# Mutating a nanobody against a cytochrome c oxidase subunit

The target is subunit III of cbb3-type cytochrome c oxidase from Pseudomonadota.

Target sequence: MPIRSTSLFAVLAMCFASFPTLAADPSVDVEEGREIFTKKAEPACTVCHTLADADASGAIGPNLNDLKPSADRVAAAVKSGIGVMPAFADSLTADEIATVSAYVAEVAGKE

Starting nanobody binder, numbered sequentially along the chain: QVQLQESGGGLVQPGGSLRLSCAASGTSSILLLMGWYRQAPGKERELVASITSSGKTKYAESVEGRFTISRDNVKNTLYLQMNSLKPEDTAMYYCRDYLRDSWGQGTQVTVSS

Co-folded model of the target and the binder:
């Protein structure tokens, strides 16, 4: 019986260094970032964006799980806006912009 | 783009103190989230302390009460005051700008009698 595909998959998995489940960087306040993303931002980021960690399924803007933006790209977009995305620099503090930006970068695409 | 340069490491006896500095250049923008990380031989790099642009701090449990992170936004410089140093604090210490994922080259701290 030619059932060898599972053995090849297992061997390939063992040949790669194990991908440790990286704990979130402790400098990133995931809980506060999620709160800003879902509640504090006006409009809420969830209205327009998909992000699995926040249970967000908005489709007006990019799916952040797919985009996997760097923290500095998120911060620039949040500060200044882009296209139909409004600027938040007048409604979120610099600390809140940093927190939500780090949050998005940390959790995007990591279900 | 952002360049980070650490200084202030060295050899010190247990119970001693050191002050690390990290000069940031290559940007006129304030760095919103910065931190000190360390890596001991054979160990993974770990957060030591972080600080936001408004001065909100976080510390690893192993250094809380002994280390103080601070920053000077005018000089664009990050500091780590390390007191009551222990042999377990021996590591390469790195400065990081989190949002840009920029790291310095590191400065060695060695605590040995």
């Amino acid at each position: 019986m030619p059932i060898r595909s599972t053995s090849l998959f297992a061997v390939l998995a063992m040949c790669f260094a194990s991908f440790p489940t990286l704990a979130a960087d402790p400098s990133v306040d995931v809980e506060e970032g999620r709160e800003i993303f879902t509640k504090k931002a006006e409009p809420a980021c969830t209205v327009c964006h998909t992000l699995a960690d926040a249970d967000a399924s908005g489709a007006i803007g990019p799916n952040l799980n797919d985009l996997k933006p760097s923290a500095d790209r998120v911060a620039a977009a949040v500060k200044s806006g882009i296209g139909v995305m409004p600027a938040f620099a007048d409604s979120l503090t610099a600390d809140e912009i940093a927190t939500v930006s780090a949050y998005v970068a940390e959790v995007a695409g990591k279900e | 783009q952002v360049q980070l340069q650490e200084s202030g490491g060295g050899l010190v006896q247990p119970g001693g103190s050191l002050r690390l500095s990290c000069a940031a250049s290559g940007t006129s923008s304030i760095l919103l989230l910065m931190g000190w990380y360390r890596q001991a031989p054979g160990k993974e790099r770990e957060l030591v302390a972080s600080i936001t642009s408004s001065g909100k701090t976080k510390y690893a449990e192993s250094v809380e009460g002994r280390f103080t992170i601070s920053r000077d936004n005018v000089k664009n410089t990050l500091y780590l005051q390390m007191n009551s140093l222990k042999p377990e604090d021996t590591a390469m210490y790195y400065c990081r700008d989190y949002l840009r994922d920029s790291w310095g080259q590191g400065t060695q701290v060695t605590v040995s009698s």

Every structure and outcome here is computed, and none rests on a binding measurement.

## Tyr98→Val, Leu99→Met, Arg100→Tyr

Is this trio of CDR3 mutations an upgrade? Yes, a predicted upgrade, and it becomes the template, the design on which further variants are built.

Val98 gives up the tyrosine's packing and its hydrogen bond to target Glu106. Met99 keeps the backbone hydrogen bond to target Asp72 and extends its packing from Ala98 to Ala71 and Asp72. Tyr100 rests against Asp72, which the arginine only grazed. Elsewhere, binder Arg96 gains a hydrogen bond to target Ser27, while binder Tyr37 loses contact with target Asp25. The new packing may outweigh the losses, but no single mutation can take the credit.

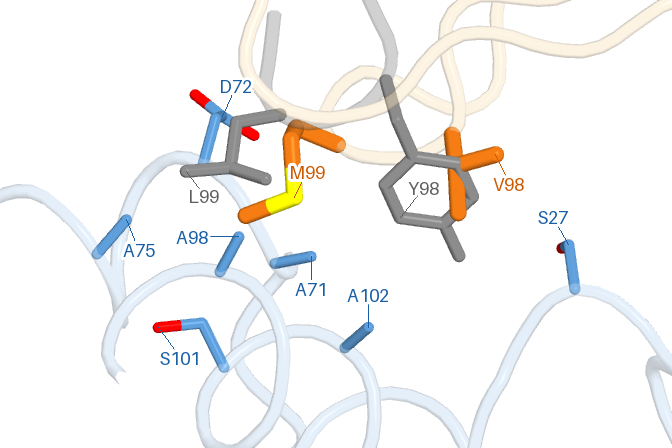
Leu99→Met and Tyr98→Val, with old side chains gray, new ones orange, and target residues including Ala71, Asp72 and Ala98 blue. Each close-up shows one of several predicted models, with close polar atoms joined by dashes; only those that persist from model to model count as bonds in the text.

## Thr52→Arg, Ser53→His, Arg96→Tyr

Quick sanity check on these mutations: gain, loss, or wash? A large predicted loss.

The variant has no reliable placement on the target. In the template, Thr52 hydrogen-bonds to target Asp95, and Arg96 forms a salt bridge with target Asp25. Tyrosine cannot supply that positive charge, which is one plausible cause.

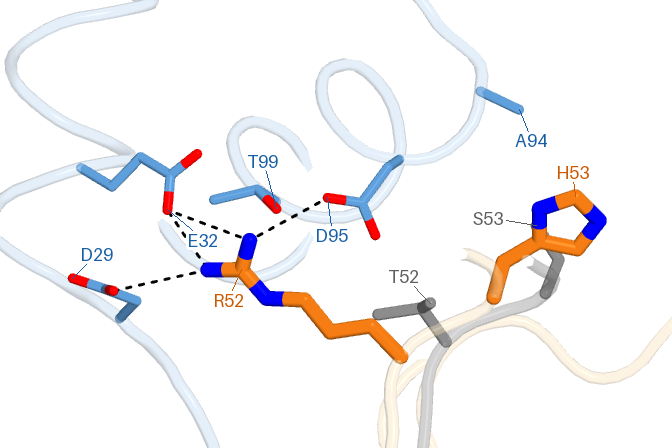
Thr52→Arg and Ser53→His beside target Glu32, Ala94 and Asp95.

## Ser29→Val, Val98→Phe, Met99→Leu

If we swap in this variant, does the binder hold onto the target any differently? Yes, it is predicted to lose much of its hold.

No dependable binding arrangement emerges. Binder Ser29 has no steady contact to lose, so suspicion falls on CDR3, where phenylalanine adds bulk and leucine may forfeit methionine's packing against target Ala71 and Asp72.

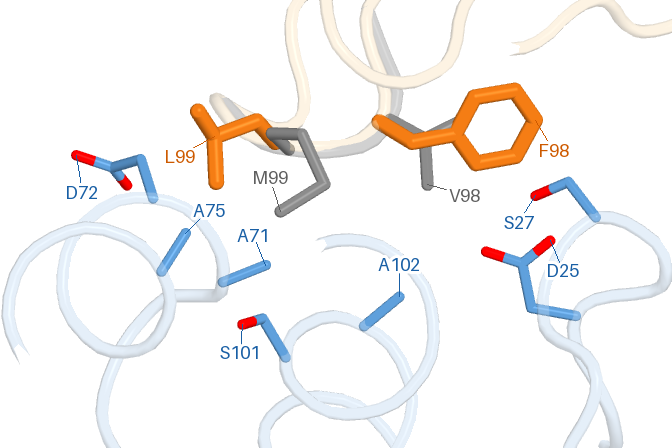
Met99→Leu and Val98→Phe, laid onto the template's pose near target Ser27, Ala71 and Asp72.

## Thr52→Arg, Val98→Asp, Met99→Phe

Say we engineered these into the binder: gain, loss, or no real change? A large computed loss.

The complex is too uncertain to show new contacts. Binder Asp98 might be repelled by target Asp25 and Asp72, and a rigid ring might not fit where the flexible Met99 lies.

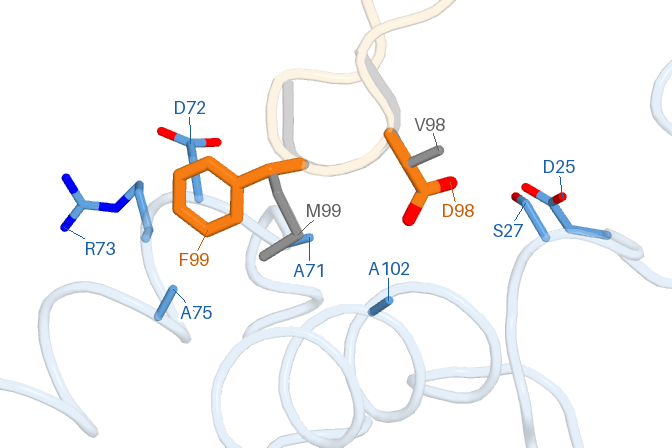
Met99→Phe and Val98→Asp, overlaid on the template's pose near target Asp25, Ala71 and Asp72.

## Leu33→Met, Thr52→Phe

After these two mutations, does the binder bind more or less avidly? Far more avidly, by prediction, and this variant becomes the template.

Met33 packs against target Ser27, which leucine only brushed. Phe52 gives up threonine's hydrogen bond to target Asp95 but lies against both Asp95 and Ala98, and binder Met99 now also reaches target Ala102. Alanine's small side chain plausibly leaves room for a ring against the helix, though either mutation could drive the gain.

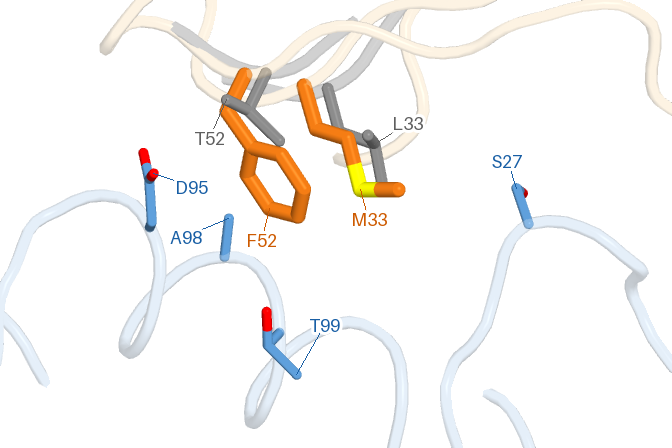
Thr52→Phe and Leu33→Met with target Ser27, Asp95 and Ala98.

## Arg96→Lys

Does Arg96→Lys make this a weaker binder? Yes, it is predicted to be much weaker.

Lysine keeps the salt bridge to target Asp25 but loses the hydrogen bond to target Ser27. Binder Tyr37 regains its hydrogen bond to Asp25, without rescuing the result. Charge alone therefore seems insufficient: arginine's broad guanidinium group can engage two partners where lysine's amine engages one.

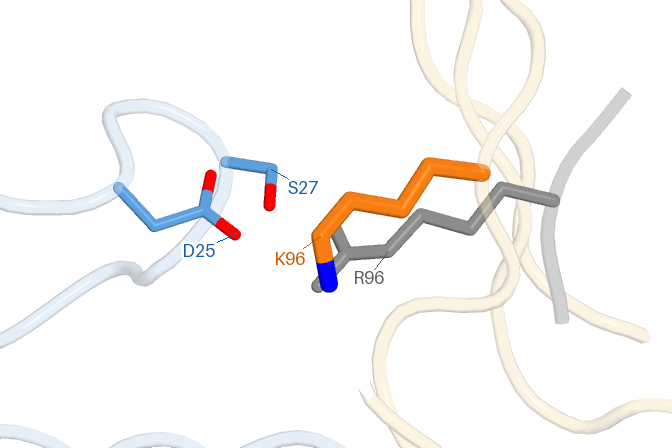
Arg96→Lys beside target Asp25 and Ser27.

## Leu32→Phe, Arg96→Ile

Is this pair an upgrade? No, a steep predicted downgrade.

The binder cannot be placed with confidence. Isoleucine can make neither of Arg96's polar links to target Asp25 and Ser27, and phenylalanine may crowd the spot where binder Leu32 meets target Ala98.

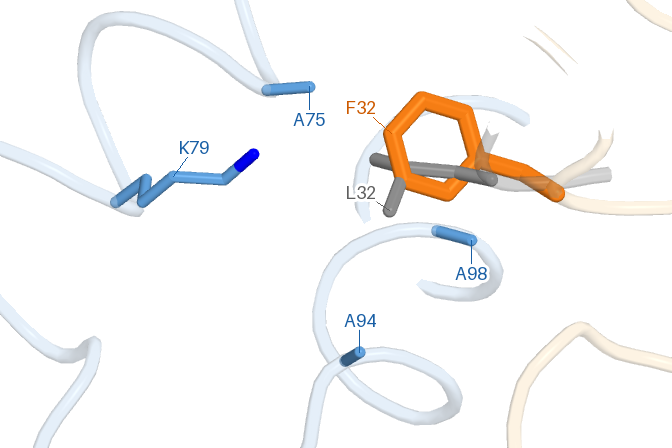
Leu32→Phe near target Ala75, Ala94 and Ala98.

## Ser53→Arg

Quick check on Ser53→Arg: gain, loss, or wash? A predicted wash, so the template keeps serine.

Serine only skims target Ala94 and Asp95, and arginine likewise skims Asp95 without forming a salt bridge. An opposite charge nearby apparently earns little unless the groups actually pair.

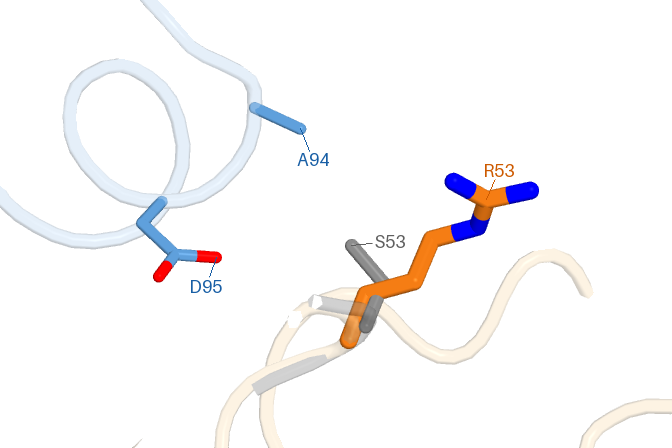
Ser53→Arg beside target Ala94 and Asp95.

## Leu32→Trp, Phe52→Ser

With this pair swapped in, does the binder hold on any differently? Yes, its modelled hold falls sharply.

No trustworthy complex results. Binder Leu32 and Phe52 both cover target Ala98 in the template. Tryptophan may be too large for the first site, and serine too small for the second.

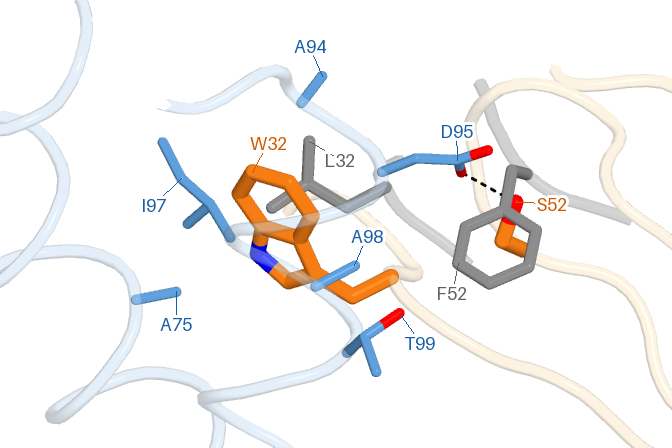
Leu32→Trp and Phe52→Ser near target Ala94, Asp95 and Ala98.

## Ser54→Gln

Say we engineered Ser54→Gln into the binder: gain, loss, or no real change? A large predicted loss.

The binder's position becomes uncertain. Its Ser54 hydrogen-bonds to target Asp95 in the template. Glutamine can also donate hydrogen bonds, but its longer side chain probably overshoots this close partner.

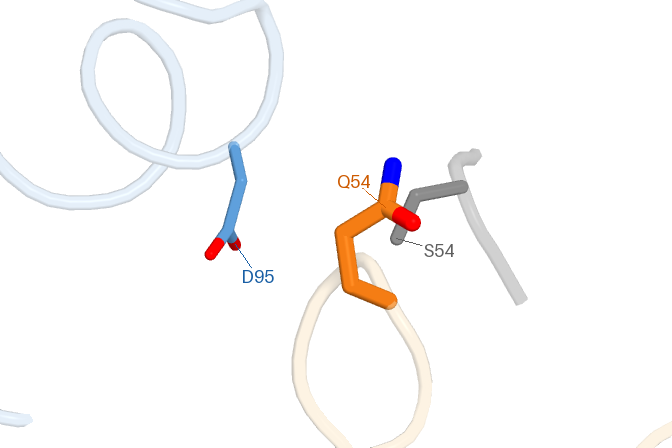
Ser54→Gln beside target Asp95.

## Ser50→Asp

After Ser50→Asp, does the binder bind more or less avidly? More avidly, the prediction suggests, and the mutation joins the template.

Serine has no consistent contact, whereas aspartate touches target Ser27 and hydrogen-bonds to it. Binder Tyr37 also gains a hydrogen bond to target Asp25 and packing against target Pro26. A carboxylate is a good hydrogen-bond acceptor, which may explain why it suits this spot despite the target's many acidic residues.

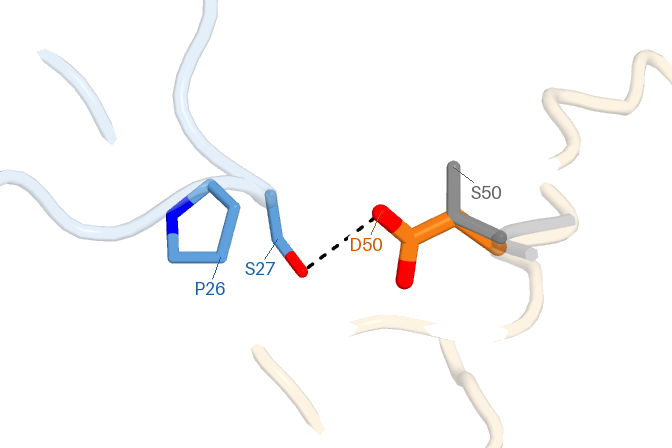
Ser50→Asp beside target Pro26 and Ser27.

## Ser53→Asn, Ser54→Thr

Do these mutations make this a weaker binder? Yes, far weaker in the prediction.

The variant finds no convincing fit. Since binder position 53 tolerates arginine, Thr54 is the likelier cause: it keeps a hydroxyl, but its extra methyl may spoil the bond to target Asp95. Asn53 cannot be ruled out.

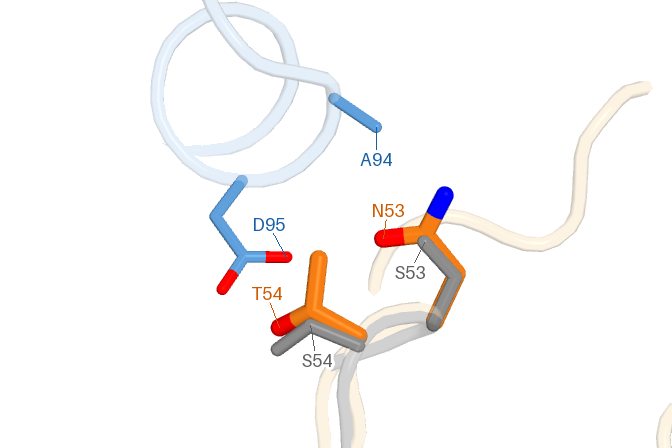
Ser54→Thr and Ser53→Asn, laid onto the template's pose beside target Ala94 and Asp95.

## Phe52→Val

Is Phe52→Val an upgrade? No, a major computed downgrade.

This mutation alone leaves the binding mode unresolved. Valine is hydrophobic too, but it is probably too short to span target Asp95 and Ala98 as the ring does, and it lacks the hydroxyl of the original threonine, which bonded to Asp95.

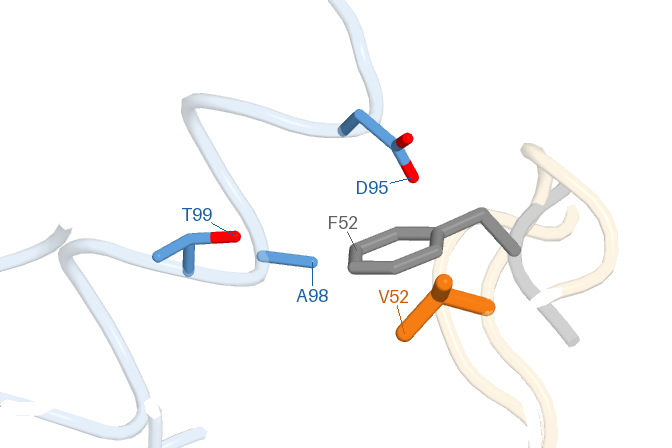
Phe52→Val with target Asp95, Ala98 and Thr99.

## Leu32→Phe, Ser53→Glu, Arg96→Asn

Quick sanity check on this trio: gain, loss, or wash? A heavy predicted loss.

There is no reliable complex to inspect. Neutral Asn96 cannot keep the salt bridge to target Asp25, Glu53 may repel target Asp95, and Phe32 may disturb the packing against target Ala98.

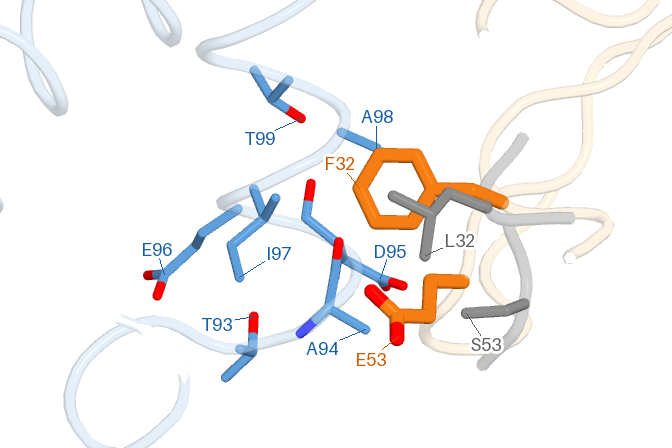
Leu32→Phe and Ser53→Glu, overlaid on the template's pose near target Ala94, Asp95 and Ala98.

## Leu32→Asn, Asp50→Asn, Val98→Pro

If we swap in this variant, does the binder's hold change? Yes, it is expected to loosen greatly.

The new contacts cannot be established. Asn32 puts a polar group where leucine covers target Ala98. Binder Asp50 and Val98 both touch target Ser27, so neutralizing one and constraining the backbone at the other could also contribute.

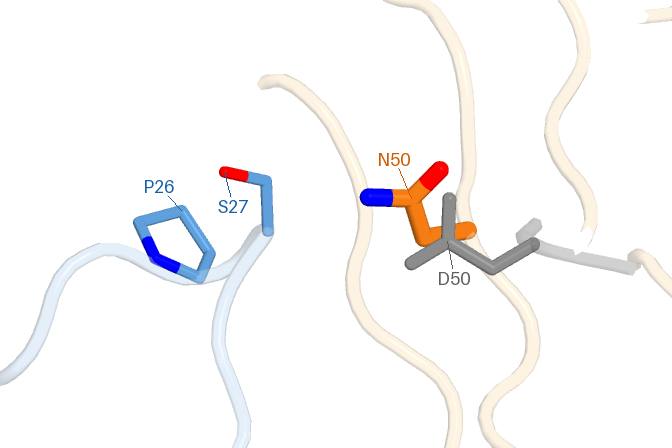
Asp50→Asn beside target Pro26 and Ser27.

## Lys58→Tyr, Val98→Asn, Met99→Ile

Say we built these into the binder: gain, loss, or no real change? A large modelled loss.

The variant has no clear seat on the target. Tyrosine may sacrifice Lys58's hydrogen bond to the backbone of target Pro26, while polar Asn98 and branched Ile99 may disrupt CDR3 packing.

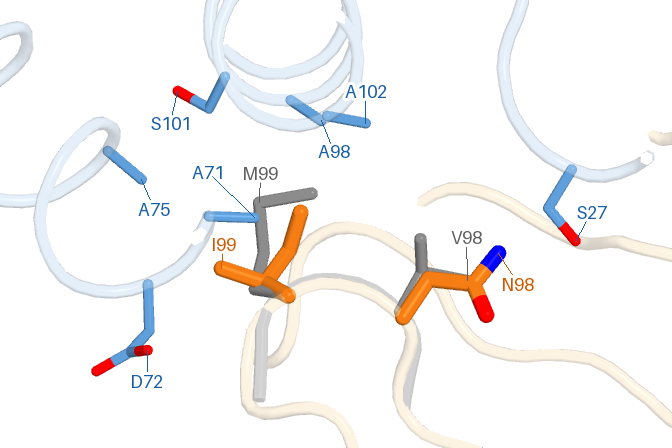
Met99→Ile and Val98→Asn, laid onto the template's pose near target Ser27, Asp72 and Ala102.

## Leu32→Tyr, Val98→Trp, Met99→Tyr

After these mutations, is binding more or less avid? Much less avid, by prediction.

No credible arrangement is found. Three aromatic side chains replace aliphatic ones that already touch target Ser27, Ala71 and Ala98 between them, so crowding is a reasonable guess.

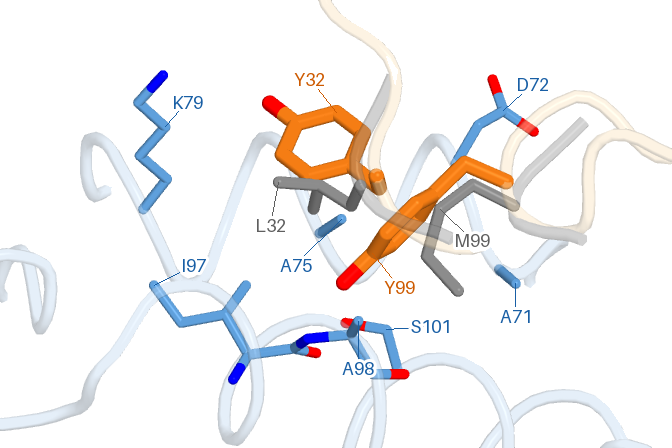
Met99→Tyr and Leu32→Tyr, overlaid on the template's pose near target Ala71, Asp72 and Ala98.

## Arg96→Ala, Met99→Leu

Does this pair make the binder weaker? Yes, it is computed to be far weaker.

Its placement is again doubtful. Alanine removes the group that engages target Asp25 and Ser27, and leucine, as in the starting design, may cover less surface than methionine.

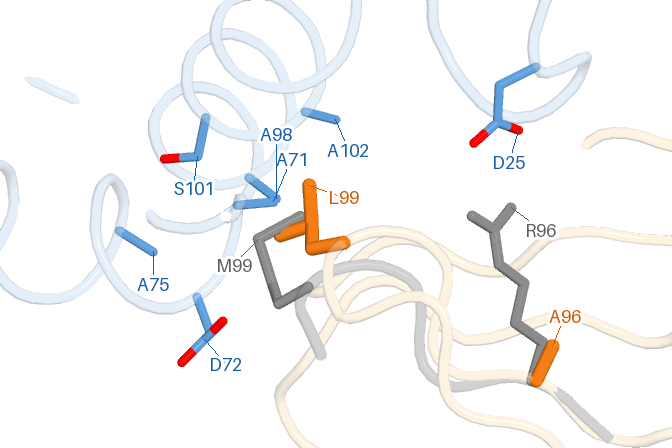
Met99→Leu and Arg96→Ala, laid onto the template's pose near target Asp25, Asp72 and Ala98.

## Val98→Ile, Tyr100→Ile

Are these two isoleucines an upgrade? No, a large predicted downgrade.

Ile98 still touches target Ser27, and Ile100 still touches target Asp72. The losses lie elsewhere: binder Tyr37 no longer packs against target Pro26, binder Asp50 no longer packs against Ser27, and binder Arg96 loses its hydrogen bond to Ser27. The changed shapes may shift the binder against this target loop.

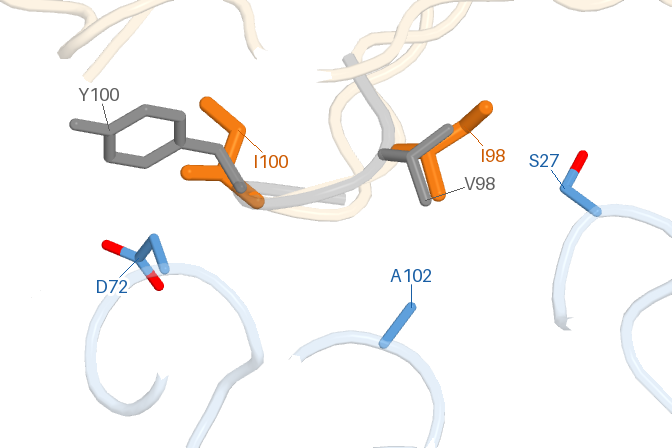
Val98→Ile and Tyr100→Ile with target Ser27, Asp72 and Ala102.

## The resulting design

The best design carries Leu33→Met, Ser50→Asp, Thr52→Phe, Tyr98→Val, Leu99→Met and Arg100→Tyr. It is predicted to bind far better than the start, with a confidently modelled interface.

Final sequence: QVQLQESGGGLVQPGGSLRLSCAASGTSSILLMMGWYRQAPGKERELVADIFSSGKTKYAESVEGRFTISRDNVKNTLYLQMNSLKPEDTAMYYCRDVMYDSWGQGTQVTVSS

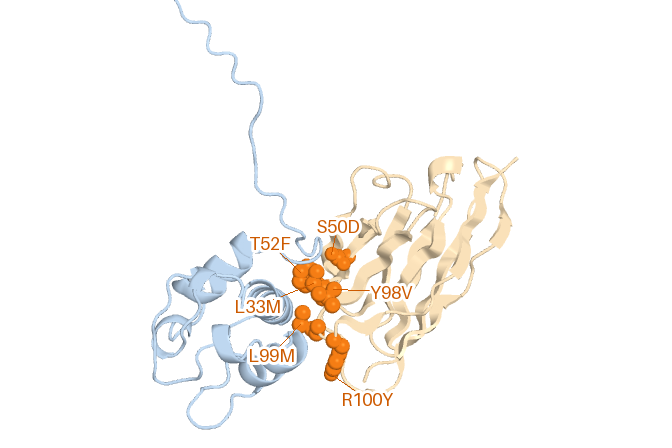
The whole final complex, with the target pale blue, the binder pale orange and mutated side chains as orange spheres.

## What this target wants

At the target's Asp25–Pro26–Ser27 loop, the predictions favor a polar network from binder Arg96, Asp50, Tyr37 and Lys58, surrounded by packing from Met33, Leu47 and Val98. Position 96 appears to need arginine's shape as well as its charge.

On the target's alanine-rich helices, they favor well-sized hydrophobic side chains on the binder: Leu32 and aromatic Phe52 over target Ala98, and flexible Met99 with Tyr100 beside target Asp72. Small, polar Ser54 supplies a hydrogen bond to target Asp95. The evidence is firmest at binder positions 50, 52, 54 and 96, where single mutations change the outcome.

The predictions argue against replacing Arg96, shrinking Phe52 or enlarging Ser54 and, less directly, against bulky rings at binder positions 32, 98 and 99. Even a mutation that keeps its own contact may cost others across the interface.